The target is a bacterial nucleotidyltransferase.

Target sequence: MQKDDLVYLGHMLDTARKAFDKTRGKGRLDYDGDENLRLALAHLIQIIGEAARRVSSEGRTSHPEIPWSDIMGMRHKVVHDYLDVDEDIVWEVVTSDLPSLVSALERIVPPEEVGA

Starting minibinder: PTEEERRLKARAEELEAQVEALEAEEKRLMARYKALKEDPGADEAEVKRVAERLLEIFKEKDALFVQLQEVEKRLHEAREARAAQ

Co-folded model of the target and the binder:
């Protein structure tokens, strides 16, 4: 694993946690009525994809359980015609896909050392 | 590493280079697209052409990412098989 891979994996984890946490206790109607939430989630998804793209090929090769192609393409998967954000896909990614990504990343990224 | 591992690594590097070339074009087009969106006199046909090329690039990158992940999974498997010997 390249020297910077853990930094980018950690960034993916932190960002995915943030995105999922923003939907905690919220349903689709809450999301539909909150433009700031919709914009924030779309942005966080793009950050996750960009961080994944910066993980080295060696880092990705070492962790085949992560769906790298889906994650690296995350930014353009949430847009359609004329680069408009597809708010249905954004909601689906955050609520349906990110929890399993968080779990996978938690197995890879060491927890912060405590008092050590 | 085995000959298969070296071949797979070389293929991954080739795919990475293709993605990088598309990313360079994407960066130029995103800058152009932002400038066009801020220009009230922008030619709508040019806005459409730039947006359409960006969407094509995204589709091409997605296909390359799928191929890259397939190669990387095979490379992982080859390394695991060698380590088990």
């Amino acid at each position: 694993m390249q020297k910077d891979d853990l930094v980018y994996l950690g960034h993916m984890l932190d960002t995915a946690r943030k995105a999922f946490d923003k939907t905690r206790g919220k349903g689709r109607l809450d999301y539909d009525g909150d433009e700031n939430l919709r914009l924030a989630l779309a942005h966080l998804i793009q950050i996750i994809g960009e961080a994944a793209r910066r993980v080295s090929s060696e880092g990705r090769t070492s962790h085949p359980e992560i769906p790298w192609s889906d994650i690296m393409g995350m930014r353009h998967k949430v847009v359609h015609d004329y680069l408009d954000v597809d708010e249905d896909i954004v909601w689906e990614v955050v609520t349906s896909d990110l929890p399993s990504l968080v779990s996978a990343l938690e197995r890879i990224v060491p927890p912060e050392e405590v008092g050590a | 590493p085995t000959e298969e591992e070296r071949r797979l690594k070389a293929r991954a590097e080739e795919l990475e280079a293709q993605v990088e070339a598309l990313e360079a074009e994407e960066k130029r087009l995103m800058a152009r697209y932002k400038a066009l969106k801020e220009d009230p006199g922008a030619d709508e046909a040019e806005v459409k052409r730039v947006a359409e090329r960006l969407l094509e690039i995204f589709k091409e990158k997605d296909a390359l990412f799928v191929q890259l992940q397939e190669v990387e999974k095979r490379l992982h498997e080859a390394r695991e098989a060698r380590a088990a010997q």

All structures and binding outcomes described here are computed predictions, not measurements.

The starting design is the first reference, meaning the best design so far. Its Tyr33 hydrogen-bonds to the backbone of target Tyr82 and touches Leu83, while its Phe58 lies against target His76, Val79 and Leu83. Its Gln69 hydrogen-bonds to target Ile66 and Ser69. What does p.Tyr33Leu + p.Phe58Tyr + p.Gln69Glu do?

Predicted binding is much weaker, and the binder cannot be placed reliably. Leucine lacks tyrosine's hydroxyl, and glutamate cannot donate hydrogen bonds as glutamine does. Either loss could matter, but the trial does not separate the three substitutions.

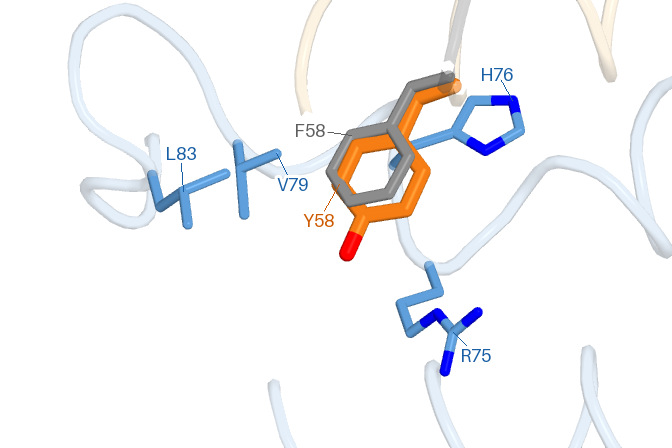
Binder p.Phe58Tyr is overlaid on the reference pose, with the old side chain gray, the new one orange, and target Arg75, His76, Val79 and Leu83 blue. In every panel, a dashed line is a polar contact in that particular model; the text follows the consensus of the predictions, so the two can differ.

Binder Met30 grazes target Leu83, binder Leu54 rests against that same leucine, and binder Lys48 lies along target Tyr82. How does p.Met30Trp + p.Lys48Val + p.Leu54Glu fare?

It gives much weaker predicted binding and no dependable binding geometry. A carboxylate beside a hydrophobic leucine is a plausible cost, though the bulky tryptophan or the short valine may also contribute.

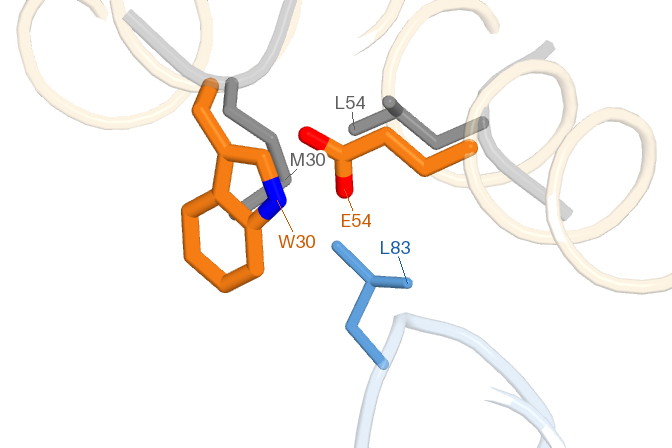
Binder p.Met30Trp and p.Leu54Glu are overlaid on the reference pose beside target Leu83.

Binder Tyr33 and Lys48 both contact target Tyr82, and binder Phe58 spans target His76, Val79 and Leu83. What follows from p.Tyr33Leu + p.Lys48Glu + p.Phe58Leu?

Predicted binding is weaker. Binder Leu33 touches target Leu83 but makes no backbone hydrogen bond, binder Glu48 has no lasting partner, and binder Leu58 meets target Arg75, His76 and Tyr82. Nearby, target Tyr82 trades binder Ala51 for Met30 and Leu54, target Leu83 loses binder Leu54 and Leu55, and target His76 gains binder Lys59. Together the substitutions seem to rearrange this patch, leaving target Leu83 less well covered.

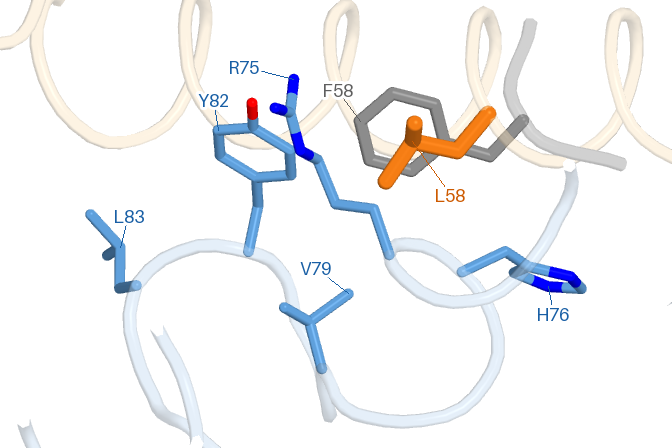
Binder p.Phe58Leu is shown with target Arg75, His76, Val79, Tyr82 and Leu83.

Binder Phe65 covers target Arg53, Ser69, Met72 and Gly73, further along the interface from where binder Tyr33 and Phe58 meet target Leu83. What is the effect of p.Tyr33Leu + p.Phe58His + p.Phe65Asn?

Binding is predicted to be much weaker, with a complex too uncertain to assign contacts. Replacing three large rings with smaller side chains, two of them polar, probably removes useful hydrophobic surface.

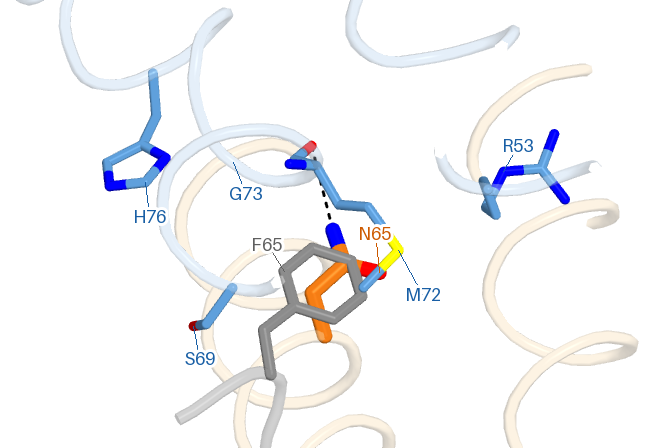
Binder p.Phe65Asn is shown with target Arg53, Ser69, Met72, Gly73 and His76.

Near the end of the second helix, binder Arg79 forms a salt bridge with target Glu58. How does p.Arg79Tyr compare with the reference?

This one substitution makes predicted binding much weaker and leaves the binder's position unresolved. Neutral tyrosine cannot form the salt bridge, which suggests that the charge pair helps secure this end of the interface.

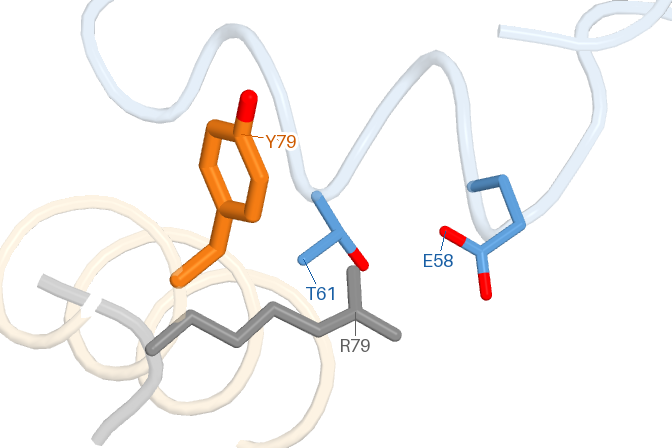
Binder p.Arg79Tyr is overlaid on the reference pose near target Glu58 and Thr61.

Binder Lys9 has no consistent contact with the target. Binder Leu55 touches target Asp81 and Leu83, and binder Phe58 adjoins target His76, Val79 and Leu83. What happens with p.Lys9Arg + p.Leu55Asn + p.Phe58Asn?

Much weaker predicted binding results, and no trustworthy complex emerges. The asparagines are the likelier cause, since small polar amides are poor partners for valine and leucine, but neither is tested alone.

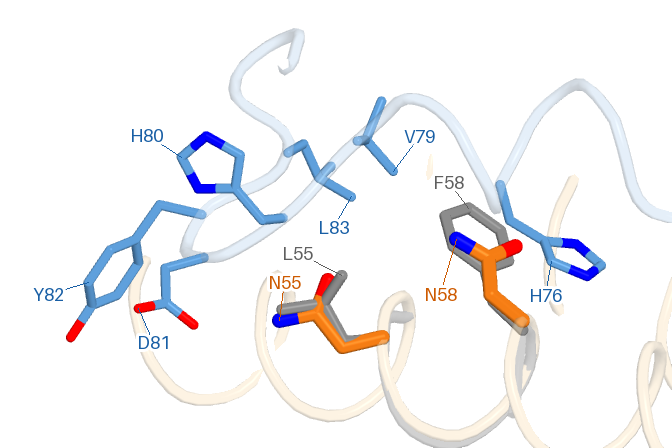
Binder p.Leu55Asn and p.Phe58Asn are overlaid on the reference pose near target His76, Val79, Asp81 and Leu83.

In the second helix, binder Gln69 nestles against target Pro67, Trp68 and Ser69. It hydrogen-bonds to the target backbone at Ile66 and Ser69, and also to that serine's side chain. What does p.Gln69Tyr do?

Predicted binding becomes much weaker, with no well-defined arrangement of the two proteins. Glutamine's compact amide can donate and accept hydrogen bonds at once, and a large ring with one hydroxyl probably cannot reproduce that geometry.

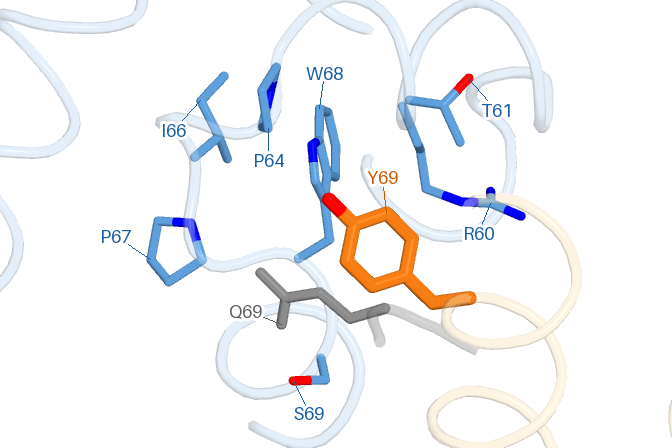
Binder p.Gln69Tyr is shown with target residues including Ile66, Pro67, Trp68 and Ser69.

One helical turn away, binder Phe65 sits over target Arg53, Ser69, Met72 and Gly73. What comes of adding a hydroxyl through p.Phe65Tyr?

Predicted binding is stronger, and this variant becomes the reference. Binder Tyr65 keeps the same neighbors, while binder Met30 now settles against target Leu83. Tyrosine may suit this partly polar surface while preserving the ring's fit, although the contacts do not clearly explain the gain.

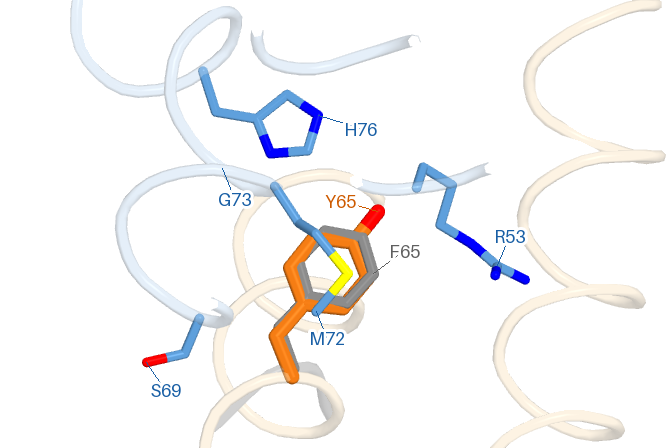
Binder p.Phe65Tyr is shown with target Arg53, Ser69, Met72, Gly73 and His76.

In the first helix, binder Tyr33 hydrogen-bonds to the backbone of target Tyr82 and leans on Leu83. What comes of removing its hydroxyl through p.Tyr33Phe?

Against the new reference, predicted binding is much weaker, and the binder's placement is uncertain. The hydrogen bond may help position this particular sequence, but there are no reliable new contacts to confirm that.

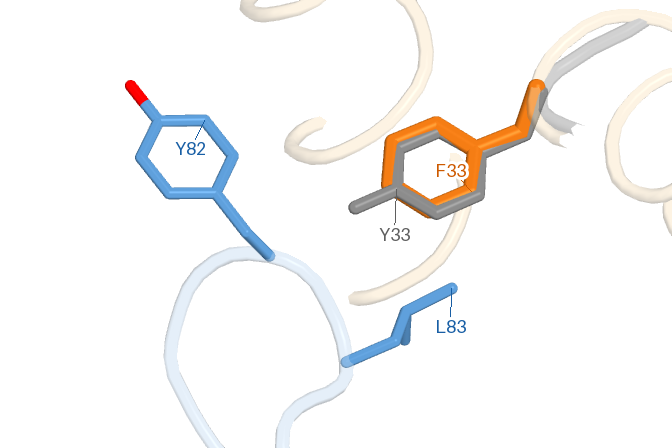
Binder p.Tyr33Phe is overlaid on the reference pose beside target Tyr82 and Leu83.

Binder Glu23 forms a salt bridge with target Arg53, and binder Leu68 just brushes target Arg60. Binder Glu72 pairs with that same Arg60, hydrogen-bonds to target Ser57 and touches Thr61. How does p.Glu23Ile + p.Leu68Ile + p.Glu72Asp fare?

The combination has much weaker predicted binding and no settled docking position. Isoleucine at binder position 23 removes a charge, and aspartate at 72 has less reach, so both arginine pairings may suffer. The share of each substitution is unknown.

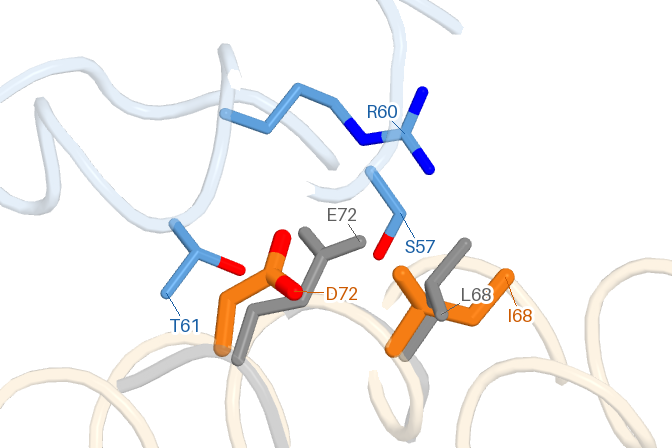
Binder p.Leu68Ile and p.Glu72Asp are overlaid on the reference pose near target Ser57, Arg60 and Thr61.

Binder Val47, in the second helix, makes no persistent contact with the target. What is the effect of p.Val47Lys?

Predicted binding is essentially unchanged, so the reference is kept. The lysine finds no regular partner either. Binder Met30 and Lys48 lose contact with target Leu83 and Tyr82, respectively, and binder Gln69 loses a hydrogen bond that the reference makes to the backbone of target Trp68. These contacts apparently count for little here.

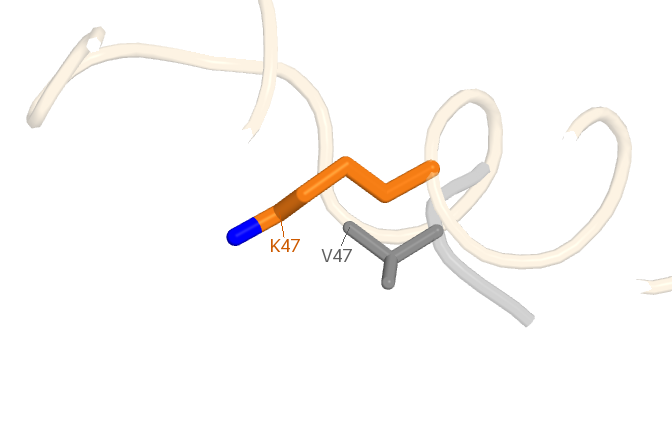
Binder p.Val47Lys is shown with no target residue close enough to draw.

Binder Glu72 lies among target Ser57, Arg60 and Thr61, hydrogen-bonding to the serine and forming a salt bridge with the arginine. What does p.Glu72Arg do?

It makes predicted binding much weaker, and no convincing bound arrangement remains. Reversing the charge probably turns attraction to target Arg60 into repulsion.

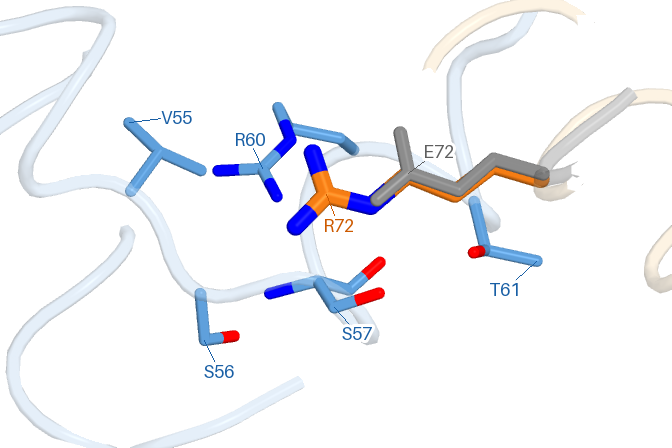
Binder p.Glu72Arg is overlaid on the reference pose near target Ser57, Arg60 and Thr61.

Binder Tyr33 engages the backbone of target Tyr82 and touches Leu83. Binder Ala42 sits in a loop with no stable target contact, and binder Lys61 lies against target His76. What follows from p.Tyr33Phe + p.Ala42Gly + p.Lys61Val?

Predicted binding is much stronger, and all three substitutions join Tyr65 in the reference. Binder Phe33 still touches target Leu83 without the hydrogen bond, binder Gly42 remains unengaged, and binder Val61 keeps contact with target His76. Binder Glu26 now touches and hydrogen-bonds to that histidine, and binder Glu23 adds close packing to its salt bridge with target Arg53. Binder Gln69 gives up its bond to the backbone of target Trp68.

Since p.Tyr33Phe alone makes predicted binding much weaker, the gain must depend on one or both of its companions. The shorter valine may give binder Glu26 room to reach the histidine, or the glycine may let the helices adjust. The trial cannot distinguish these possibilities.

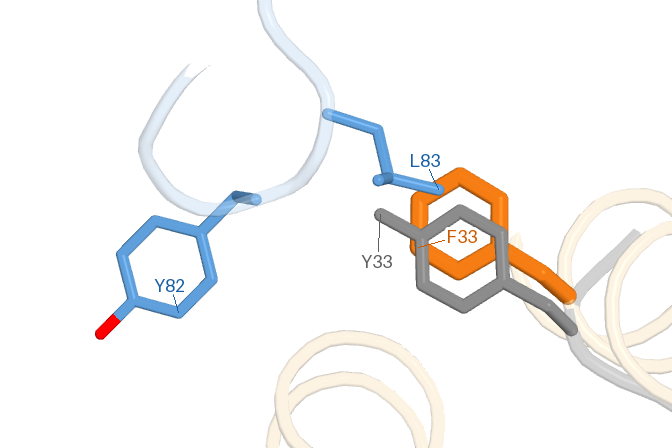
Binder p.Tyr33Phe is shown with target Tyr82 and Leu83.

Binder Gln69 hydrogen-bonds to target Ile66 and Ser69, while binder Glu72 and Arg79 form salt bridges with target Arg60 and Glu58, respectively. How does p.Gln69Met + p.Glu72His + p.Arg79Glu compare with the reference?

Its predicted binding is much weaker, and the interface is too uncertain to describe. Methionine lacks the amide, histidine lacks the negative charge, and the new glutamate would face another glutamate. Any of these mismatches could contribute.

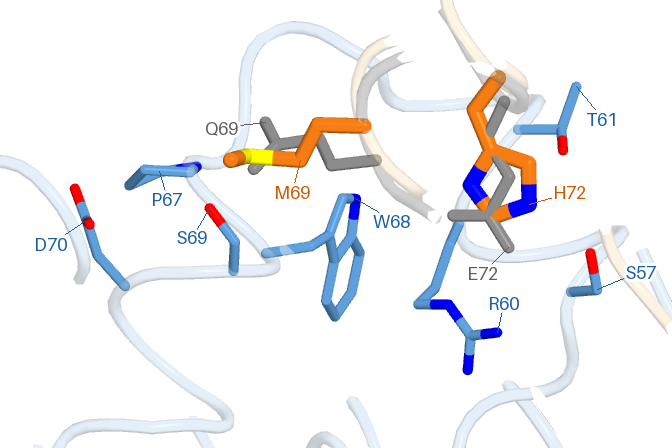
Binder p.Gln69Met and p.Glu72His are overlaid on the reference pose near target Ser57, Arg60, Thr61, Pro67, Trp68 and Ser69.

Binder Val66, in the second helix, only skims target Ser69. What happens with p.Val66Tyr?

Binding is predicted to be much weaker. The tyrosine still hardly reaches the serine, while binder Asp62 loses its hydrogen bond and packing with target His76, and binder Gln69 loses contact with target Pro67. The added bulk seems to disturb its neighbors without making a useful contact of its own.

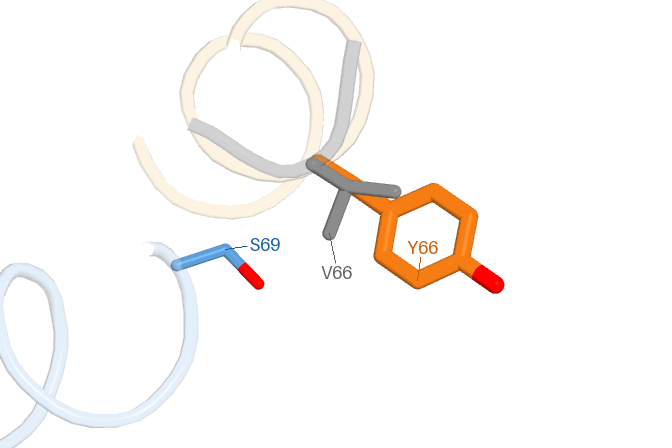
Binder p.Val66Tyr is shown beside target Ser69.

Binder Phe33 touches target Leu83. Binder Tyr65 covers target Arg53, Ser69, Met72 and Gly73, and in this reference also hydrogen-bonds to target Arg75. Binder Glu72 engages target Ser57, Arg60 and Thr61. What does p.Phe33Leu + p.Tyr65Leu + p.Glu72Leu do?

With these leucines, predicted binding is much weaker and the binder has no clear position on the target. Leucine offers no flat ring, hydroxyl or charge, so hydrophobic character alone appears unable to replace this set of interactions.

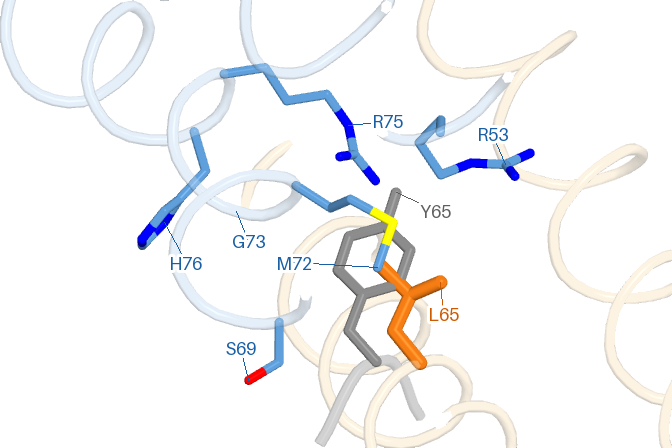
Binder p.Tyr65Leu is shown with target Arg53, Ser69, Met72, Gly73, Arg75 and His76.

The best design overall carries p.Tyr33Phe + p.Ala42Gly + p.Lys61Val + p.Phe65Tyr. Its predicted binding is much stronger than that of the starting design, and its interface is modelled with confidence.

Final sequence: PTEEERRLKARAEELEAQVEALEAEEKRLMARFKALKEDPGGDEAEVKRVAERLLEIFKEVDALYVQLQEVEKRLHEAREARAAQ

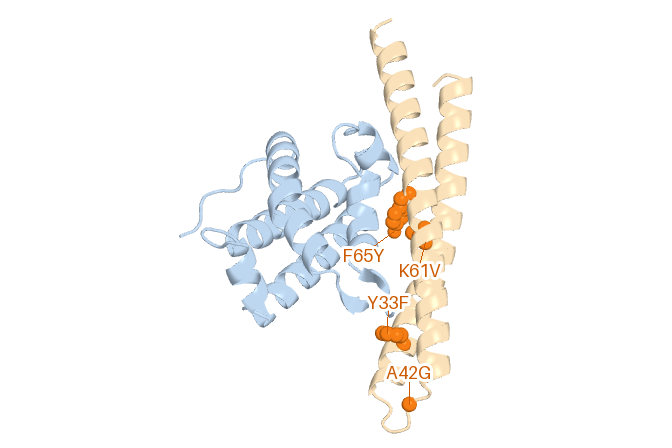
The whole final complex shows the target in pale blue and the binder in pale orange, with side chains that differ from the start as orange spheres.

For this target, the predictions favor hydrophobic cover for Leu83, supplied by binder Met30, Phe33, Leu54, Leu55 and Phe58, although most of that evidence comes from combined substitutions. In the middle of the interface they favor an aromatic ring at binder position 65, with tyrosine preferred to phenylalanine. Target His76 is best served in the design that surrounds it with binder Glu26, Phe58, Val61 and Asp62. Binder Phe33 is favored together with Gly42 and Val61, but not alone.

The predictions also favor precise polar partners: an amide at binder position 69 for the target backbone around Ser69, glutamate at 72 for target Ser57 and Arg60, and arginine at 79 for target Glu58. Binder Glu16, Glu23 and Glu26 add salt bridges to the target's arginines. The changes to avoid, on this computed evidence, are removing or reversing the charges at binder positions 72 and 79, putting polar side chains into the hydrophobic cluster, and placing a bulky ring at binder position 66 or 69.